# Nanobody variants against a bacterial DRBM domain-containing protein

The target is a DRBM domain-containing protein from Pseudomonadota, and the sequence used here may represent a single domain of it. The modelled binding site spans strands, helices and neighbouring loops.

Target sequence: MKKADPVLNYEEFPHLCYDVVKIEKAELPSGGSNGTCYRYVVANSVSSVTGYRQGTKREVTQYCAALIVDLNLRTIPKKKV

Starting nanobody (VHH): QVQLVETGGGLVQPGGSLRLSCTASGFDIFVQRMNWVRQAPGKGLEWLSSIFPGNGYATYADSVKGRFTISRDNAKNTLYLQMNSLQPDDTAVYFCARLVGGSLYGGNNYWGQGTQVTVSS

Backbone model:
């Protein structure tokens, strides 16, 4: 039996929810060019996170989706019920 | 180039149902907060619903909670709004939108062209 997952308070804090702002082809900051790399930016109203990730655009998009879930879990207050 | 195209509007009798669609191009809706917003004749913009990136958590304005359901289909890159128990007050142009910080009036927002919904006898 699993406990219910915590419910994030999206209704009161929608401005804290992260979204993907961009994913665009890029070179690694260290100067290496080891296949396809993308720069991503995810942000909410008060903060942004930029990173680089090797992979196809589809793979990097999936990484960003998971990153947003993790960031929202850490950032959006949980509902008390 | 980001583009949003709404379809599915029309004329419906009070108490009826309608499903709106919004097809996105230029970005993946799965990683974006997507919104439905409406504008009734002579009124300002009214936010209706959001679906959040990743897990697809949905939020609703009190005026539509329980009657409207937001959803999406990643394979089609398409956002939906199922509208039930429609009343004349729901008459409006309906937009799907990607809103910066949830703000209706931000300069970096993306909007579709809108689809008309008319609820009348």
């Amino acid at each position: 039996m699993k406990k219910a997952d915590p419910v994030l308070n999206y209704e009161e804090f929608p401005h804290l929810c992260y979204d993907v702002v961009k994913i665009e082809k890029a070179e690694l900051p260290s100067g290496g060019s080891n296949g396809t790399c993308y720069r991503y930016v995810v942000a909410n109203s008060v903060s942004s996170v930029t990173g680089y990730r090797q992979g196809t655009k589809r793979e990097v998009t999936q990484y960003c989706a998971a990153l947003i879930v993790d960031l929202n879990l850490r950032t959006i207050p949980k509902k008390k019920v | 180039q980001v583009q949003l195209v709404e379809t599915g509007g029309g004329l419906v009798q009070p108490g009826g149902s309608l499903r709106l669609s919004c097809t996105a191009s230029g970005f993946d809706i799965f990683v974006q907060r997507m919104n439905w917003v409406r504008q009734a004749p002579g009124k300002g913009l009214e936010w209706l619903s959001s679906i959040f990136p990743g897990n697809g958590y949905a939020t609703y304005a009190d005026s539509v909670k329980g009657r409207f359901t937001i959803s999406r289909d990643n394979a089609k890159n398409t956002l939906y709004l199922q509208m039930n128990s429609l009343q004349p007050d729901d008459t409006a142009v309906y937009f799907c939108a990607r809103l910066v910080g949830g703000s209706l009036y931000g300069g970096n927002n993306y909007w579709g062209q809108g689809t008309q919904v008319t609820v009348s006898s």

All structures and changes in binding described here are computed predictions, not measurements. Residues are numbered sequentially along each chain, without an antibody numbering scheme. Each mutant is made from, and compared with, the working design, meaning the highest-ranked binder up to that point.

## CDR1 and CDR2

The first mutant, F52L+T59N, trades an aromatic ring in CDR2 for an aliphatic side chain and a hydroxyl group for an amide. The starting nanobody cannot be placed reliably on the target, so its residues have no assignable contacts. The pair is predicted to be neutral and is not kept. The mutant's placement is also uncertain.

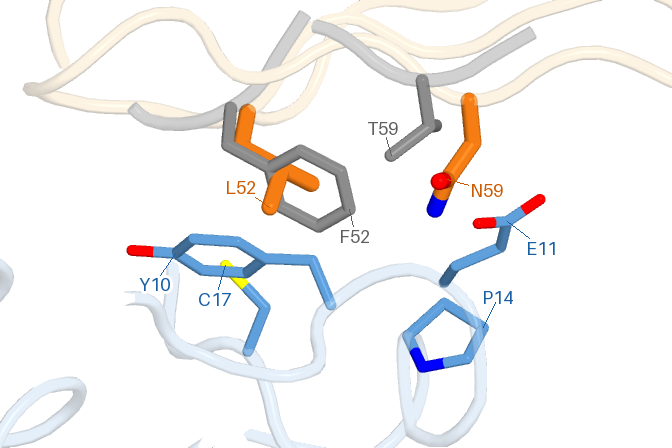
F52L+T59N near target Tyr10, Glu11, Pro14 and Cys17, with old side chains in gray, new ones in orange and target residues in blue. Only one of the repeated predictions is pictured each time, with dashes for its possible hydrogen bonds; some don't hold up in repeat predictions, and the text doesn't count them.

G54H puts an imidazole ring on CDR2 at Gly54, which has no side chain and no established partner. The mutant ranks about level with the starting design, which stays in place. With neither binder docked reliably, this says little about the room available at position 54.

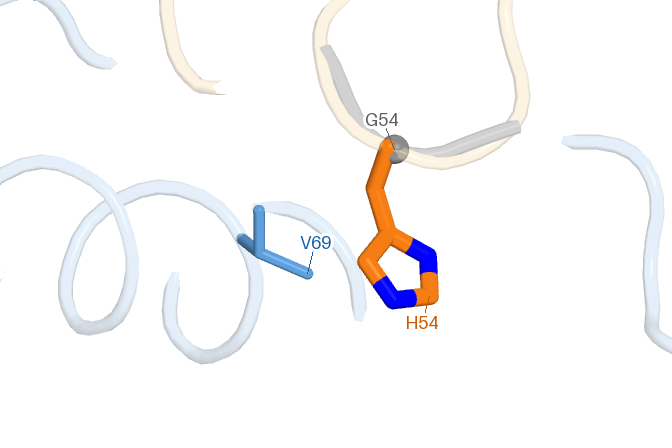
G54H beside target Val69, with the old binder laid onto the new pose.

R33E+T59Q reverses the charge of Arg33 in CDR1 and lengthens the polar side chain at position 59 in CDR2. This combination underperforms in silico. No dependable binding mode emerges, and the effects of the two mutations cannot be separated.

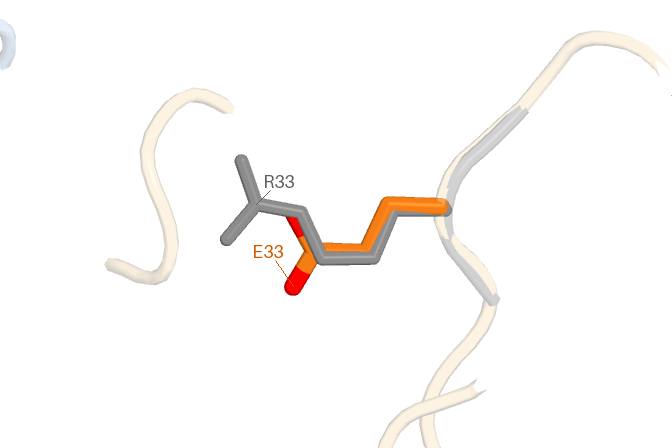
R33E, with the old binder laid onto the new pose and no target residue close enough to be drawn.

In R33K+G54M, the binder keeps a positive charge at position 33 and acquires a flexible hydrophobic side chain at 54. The change is expected to hurt. The pose remains unresolved, so lysine may be a poor substitute for arginine, methionine may be too large, or both.

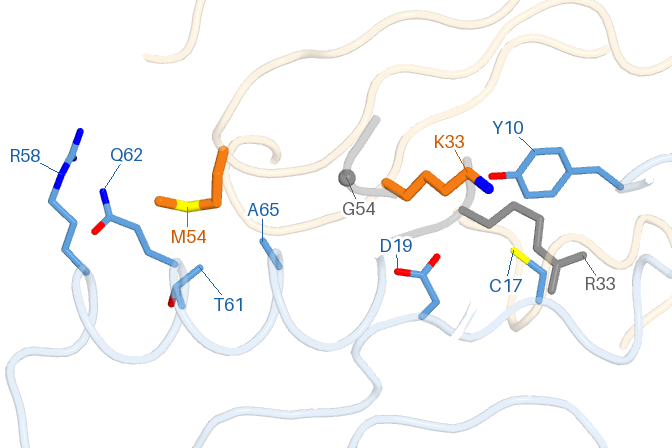
R33K+G54M with target Tyr10, Cys17, Asp19, Arg58, Thr61, Gln62 and Ala65.

R33I+N55L replaces the binder's charged Arg33 and polar Asn55 with branched hydrocarbon side chains. It ranks lower than the starting design and again lacks a trustworthy pose. Loss of Arg33 is common to the unfavorable mutants so far, which suggests a role for it, although each carries a second mutation.

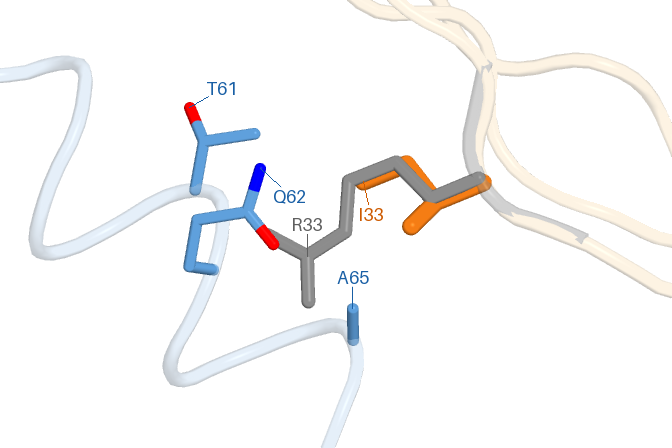
R33I near target Thr61, Gln62 and Ala65, with the old binder laid onto the new pose.

Q32R adds a positive charge to CDR1 next to Arg33, in place of a neutral amide. The substitution is predicted to be tolerated, without a gain, and is set aside. The complex is still too uncertain to show whether the new arginine reaches the target.

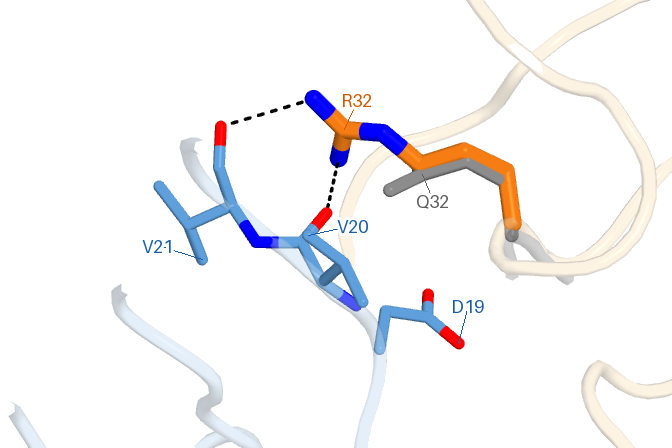
Q32R beside target Asp19, Val20 and Val21.

D28Q+Q32V removes a negative charge from CDR1 and makes position 32 small and hydrophobic. The pair is predicted to be beneficial and becomes the working design. The nanobody now has a well-defined pose, with its Gln28 against target Thr61 and its Val32 just grazing target Asp19 and Val20. Valine favors extended backbones and may help align CDR1 with this target strand, but neither mutation is tested alone.

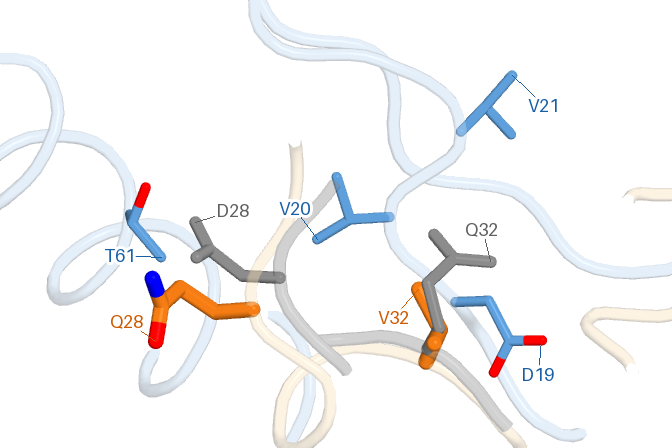
D28Q+Q32V with target Asp19, Val20, Val21 and Thr61.

## The target's Asp19 strand and Tyr10 loop

R33G+R98K alters two binder arginines. Arg33 rests on target Pro14 and hydrogen-bonds to its backbone, while its own backbone bonds to target Asp19. Arg98, in CDR3, hydrogen-bonds to the main chain of target Val20 and Val21. The mutant is predicted to be severely damaging, and the defined pose is lost. Glycine removes a side chain and loosens the loop, and lysine lacks arginine's broad array of hydrogen-bond donors, so either could contribute.

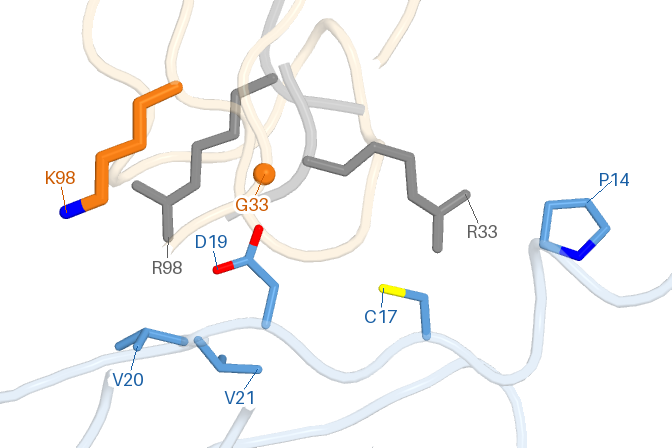
R33G+R98K with target Pro14, Cys17, Asp19, Val20 and Val21.

R33V+Y57N changes the same Arg33 together with Tyr57 of CDR2, which lies against target Tyr10 and Glu11 and hydrogen-bonds to target Lys79. It underperforms the working design in silico. The binder can no longer be placed with confidence, perhaps because the shorter side chains fall short of the original partners.

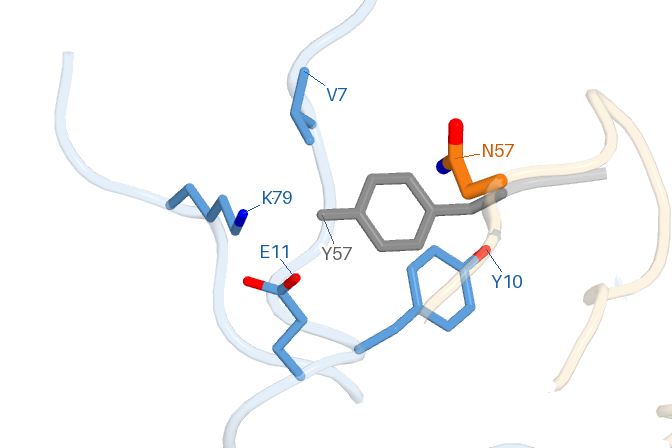
Y57N near target Val7, Tyr10, Glu11 and Lys79, with the variant laid onto the earlier design's pose.

Y57L addresses that tyrosine alone, exchanging the side chain that meets target Tyr10, Glu11 and Lys79 for an aliphatic one. The mutation is predicted to be deleterious and also leaves the docking uncertain. Hydrophobicity alone seems insufficient here, pointing to a need for the flat ring, the hydroxyl or both.

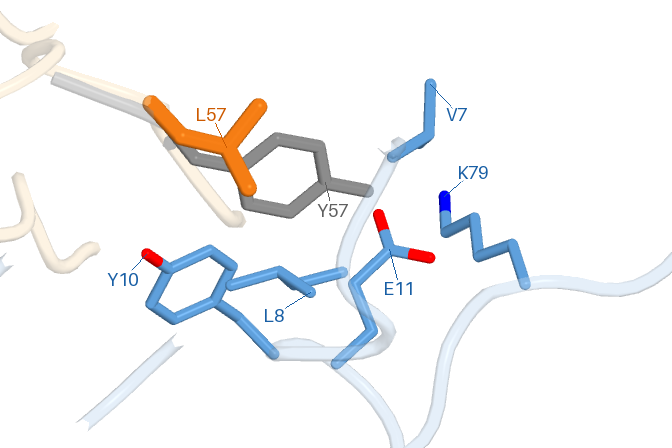
Y57L among target Val7, Leu8, Tyr10, Glu11 and Lys79.

V31I enlarges Val31 of CDR1, which pairs backbone to backbone with target Val20 and nestles against both Val20 and Ala65. The mutant ranks lower. Ile31 still touches Ala65 but loses its hydrogen bond and packing with Val20, so the extra carbon may push CDR1 off the strand. Gains elsewhere do not compensate: binder Arg33 contacts target Cys17 and forms a salt bridge with Asp19, and binder Val100 meets target Val21.

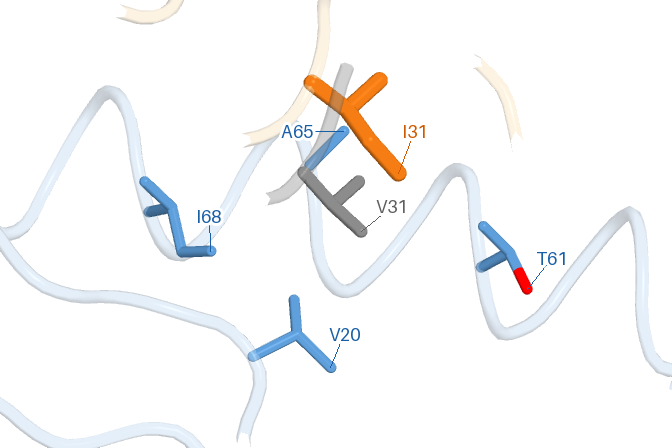
V31I with target Val20, Thr61, Ala65 and Ile68.

## CDR3 and the target's strands

L104K places a charged, flexible side chain in CDR3, where Leu104 makes no consistent contact with the target. It outperforms the working design in silico by a wide margin and is carried forward. Lys104 only brushes target Ser45 and Val46, but its neighbour Tyr105 gains packing against target Ala43 and Val46 and a hydrogen bond to the Val46 backbone. The benefit is probably indirect: lysine is more comfortable in solvent than leucine and may let the loop settle with Tyr105 against the target.

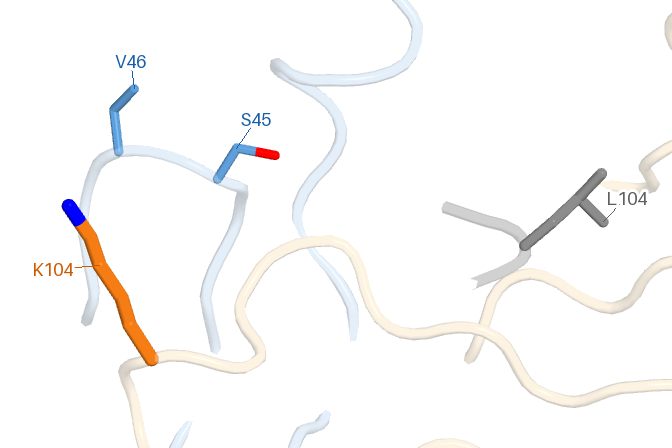
L104K beside target Ser45 and Val46, with the old binder laid onto the new pose.

Y57F+Y105F removes the hydroxyl from two binder tyrosines. Tyr57 contacts target Tyr10 and Glu11 and bonds to Lys79, while Tyr105 covers target Ala43, Val46, Ser47 and Ser48 and bonds to the backbone of Val46 and Ser47. The pair is predicted to be neutral, and the working design keeps its tyrosines. Both phenylalanines preserve the packing without the hydrogen bonds, implying that the rings supply most of the value. This agrees with the result for leucine at position 57.

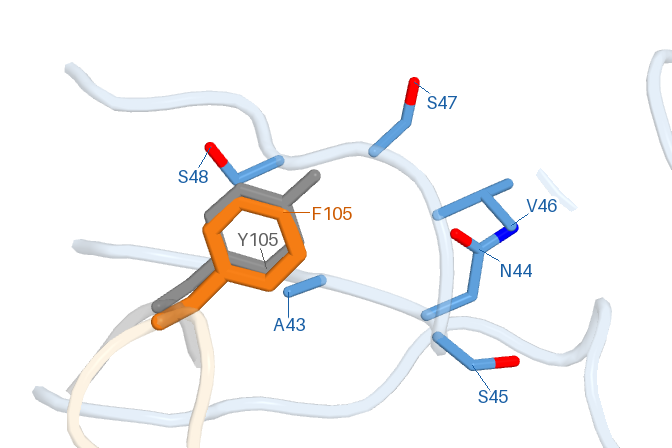
Y105F against the target segment from Ala43 to Ser48.

G54A+R98P adds a methyl group at binder Gly54, which lightly touches target Val69, and replaces the arginine that bonds to the backbone of target Val20 and Val21. The mutant ranks far lower, with no reliable pose. Proline cannot donate those hydrogen bonds and may distort the base of CDR3, although crowding by Ala54 could also be responsible.

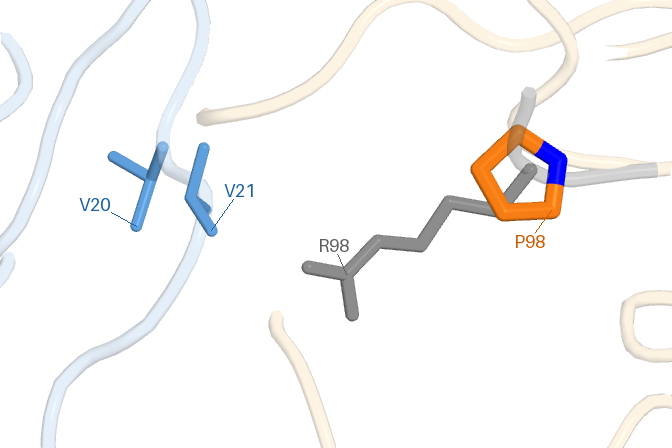
R98P near target Val20 and Val21, with the variant laid onto the earlier design's pose.

## CDR2 and the target's helices

F30L+P53W shrinks binder Phe30, which lies along the target helix at Thr61, Gln62 and Ala65. It also enlarges binder Pro53, which sits among target Cys17, Asp19 and Ile68. Together the mutations are expected to hurt badly, and the binding mode becomes indeterminate. Tryptophan is plausibly too bulky for the space between strand and helix, but loss of the Phe30 ring may matter as well.

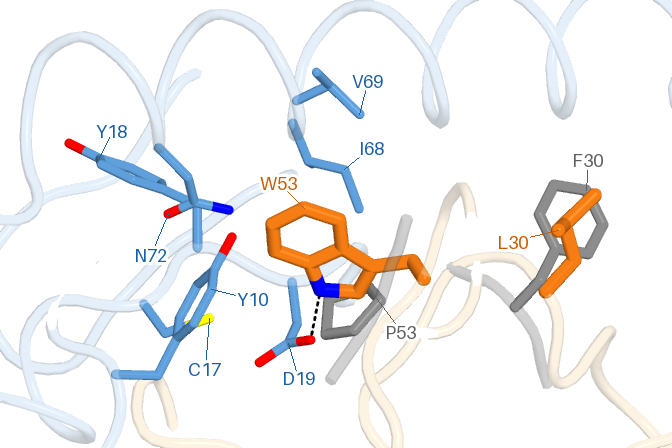
F30L+P53W with target Tyr10, Cys17, Tyr18, Asp19, Ile68, Val69 and Asn72.

F52T+Y105L replaces two binder aromatics: Phe52, which rests on target Tyr10, Pro14 and Cys17, and Tyr105, which covers target Ala43 and Val46 to Ser48. The result is predicted to be strongly deleterious. Thr52 keeps Tyr10 and Cys17 but misses Pro14, and Leu105 touches Ala43, Ser45 and Ser47 without hydrogen bonding. Binder Tyr57 also trades target Glu11 for Val7, while binder Val32 loses its packing on target Val20 and Arg98 its bond to target Val21. The smaller side chains appear to seat the whole nanobody less well, though their separate shares are unknown.

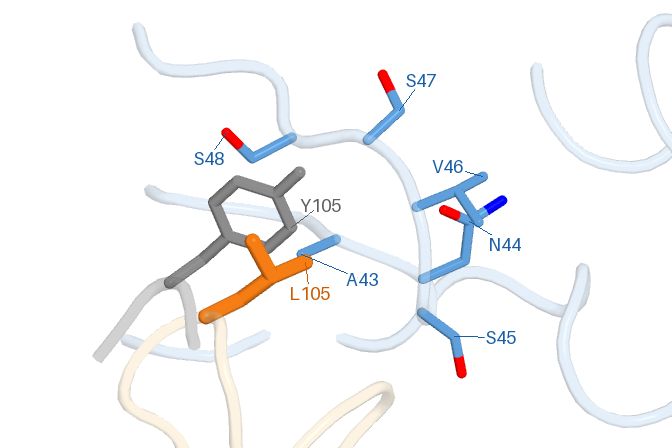
Y105L alongside target Ala43, Asn44, Ser45, Val46, Ser47 and Ser48.

Q28D+P53A restores the starting aspartate at the position facing target Thr61 and trims the proline that contacts target Cys17, Asp19 and Ile68. This mutant is predicted to be advantageous and becomes the working design. Asp28 still meets Thr61, and Ala53 retains only Ile68. Binder Arg33 now lies against target Asp19 and forms a salt bridge with it, and binder Val31 reaches target Thr61. In exchange, binder Val32 leaves target Val20, and Arg98 gives up its bonds to target Val20 and Val21. Alanine may free space around Asp19 for the arginine, but a contribution from Asp28 cannot be excluded.

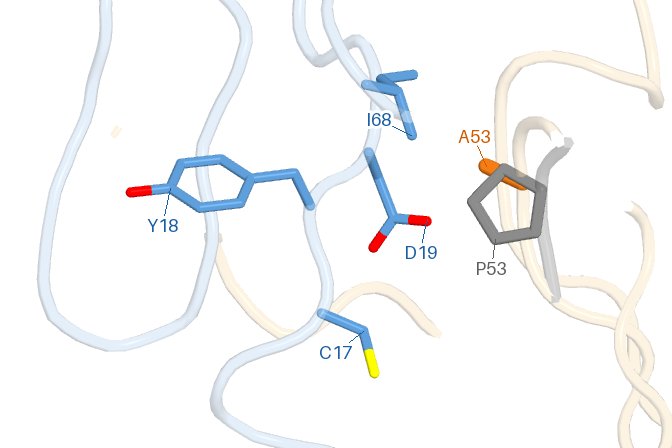
P53A with target Cys17, Tyr18, Asp19 and Ile68.

F52S substitutes a small polar side chain for the binder ring that spans target Tyr10, Pro14 and Cys17. In silico, it underperforms. Ser52 reaches only Tyr10, and binder Arg33 now leans on Pro14 and Cys17 instead of hydrogen-bonding to their backbones. Binder Phe30 loses target Thr61, while Val32 picks up target Asp19. The phenyl ring therefore seems both to cover a largely nonpolar patch and to keep Arg33 oriented.

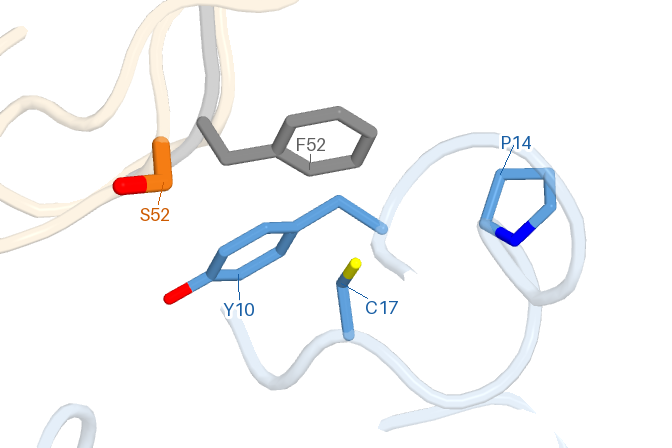
F52S facing target Tyr10, Pro14 and Cys17.

G54L introduces a bulky hydrophobic side chain where binder Gly54 skims the target helix at Ala65, Ile68 and Val69. The mutation is predicted to be highly damaging. Leu54 does press against those residues, but binder Phe30 loses its contacts with target Thr61, Gln62 and Ala65. New contacts from binder Arg98 and Val100 to target Val21 do not offset this. Leucine probably acts as a wedge that lifts CDR1 from the helix. Histidine may have been tolerated here earlier because the starting design had no settled interface to disturb.

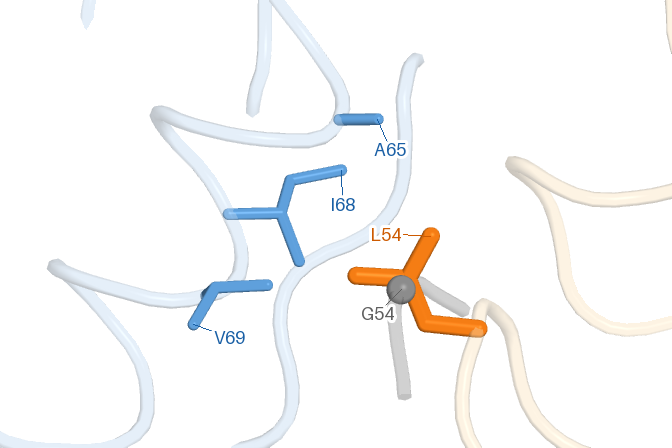
G54L against target Ala65, Ile68 and Val69.

## The whole interface

The best design overall is the one produced by Q28D+P53A. It ranks far higher than the start and has a confidently modelled interface. Because position 28 has returned to aspartate, its net change is Q32V+P53A+L104K.

Final sequence: QVQLVETGGGLVQPGGSLRLSCTASGFDIFVVRMNWVRQAPGKGLEWLSSIFAGNGYATYADSVKGRFTISRDNAKNTLYLQMNSLQPDDTAVYFCARLVGGSKYGGNNYWGQGTQVTVSS

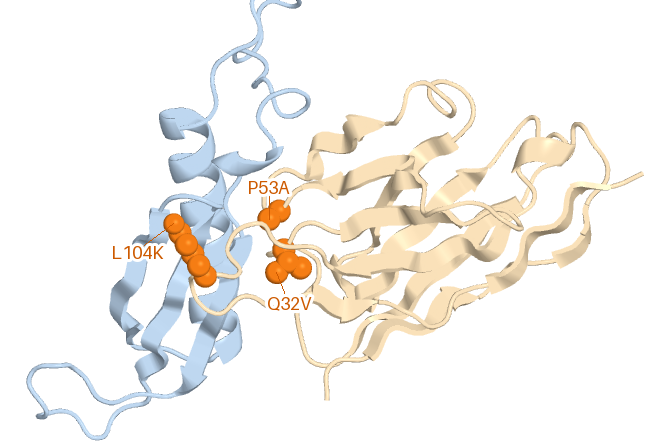
The final complex, with the target in pale blue, the binder in pale orange and side chains that differ from the start as orange spheres.

The predictions favor a binder whose CDR1 follows the target's Asp19 strand. Valine suits binder position 31 better than isoleucine, preserving the backbone pairing with target Val20, and the adjacent Phe30 lies on the helix from target Thr61 to Ala65. Binder Arg33 pairs with target Asp19 and bonds to the backbone of Pro14 and Cys17. Every mutant lacking this arginine ranks lower, although none changes it alone.

Around this centre, the predictions favor aromatic side chains: position 52 over target Tyr10, Pro14 and Cys17, position 57 against target Tyr10 and Glu11, and probably position 105 along target Ala43 to Ser48. Tyrosine and phenylalanine appear to serve about equally at 57 and 105. Lysine is strongly preferred to leucine at 104, despite making little contact itself. Binder positions 53 and 54, which face the helix near target Ile68, are best kept small, as alanine and glycine.

The changes to avoid are added bulk at 31, 53 or 54 and loss of the aromatic rings. Replacing Arg98 also looks risky, though that evidence comes only from double mutants and its hydrogen bonds to the target are absent from the final model. On this surface, a larger side chain that adds local contacts is still expected to hurt if it displaces CDR1 from the strand or helix.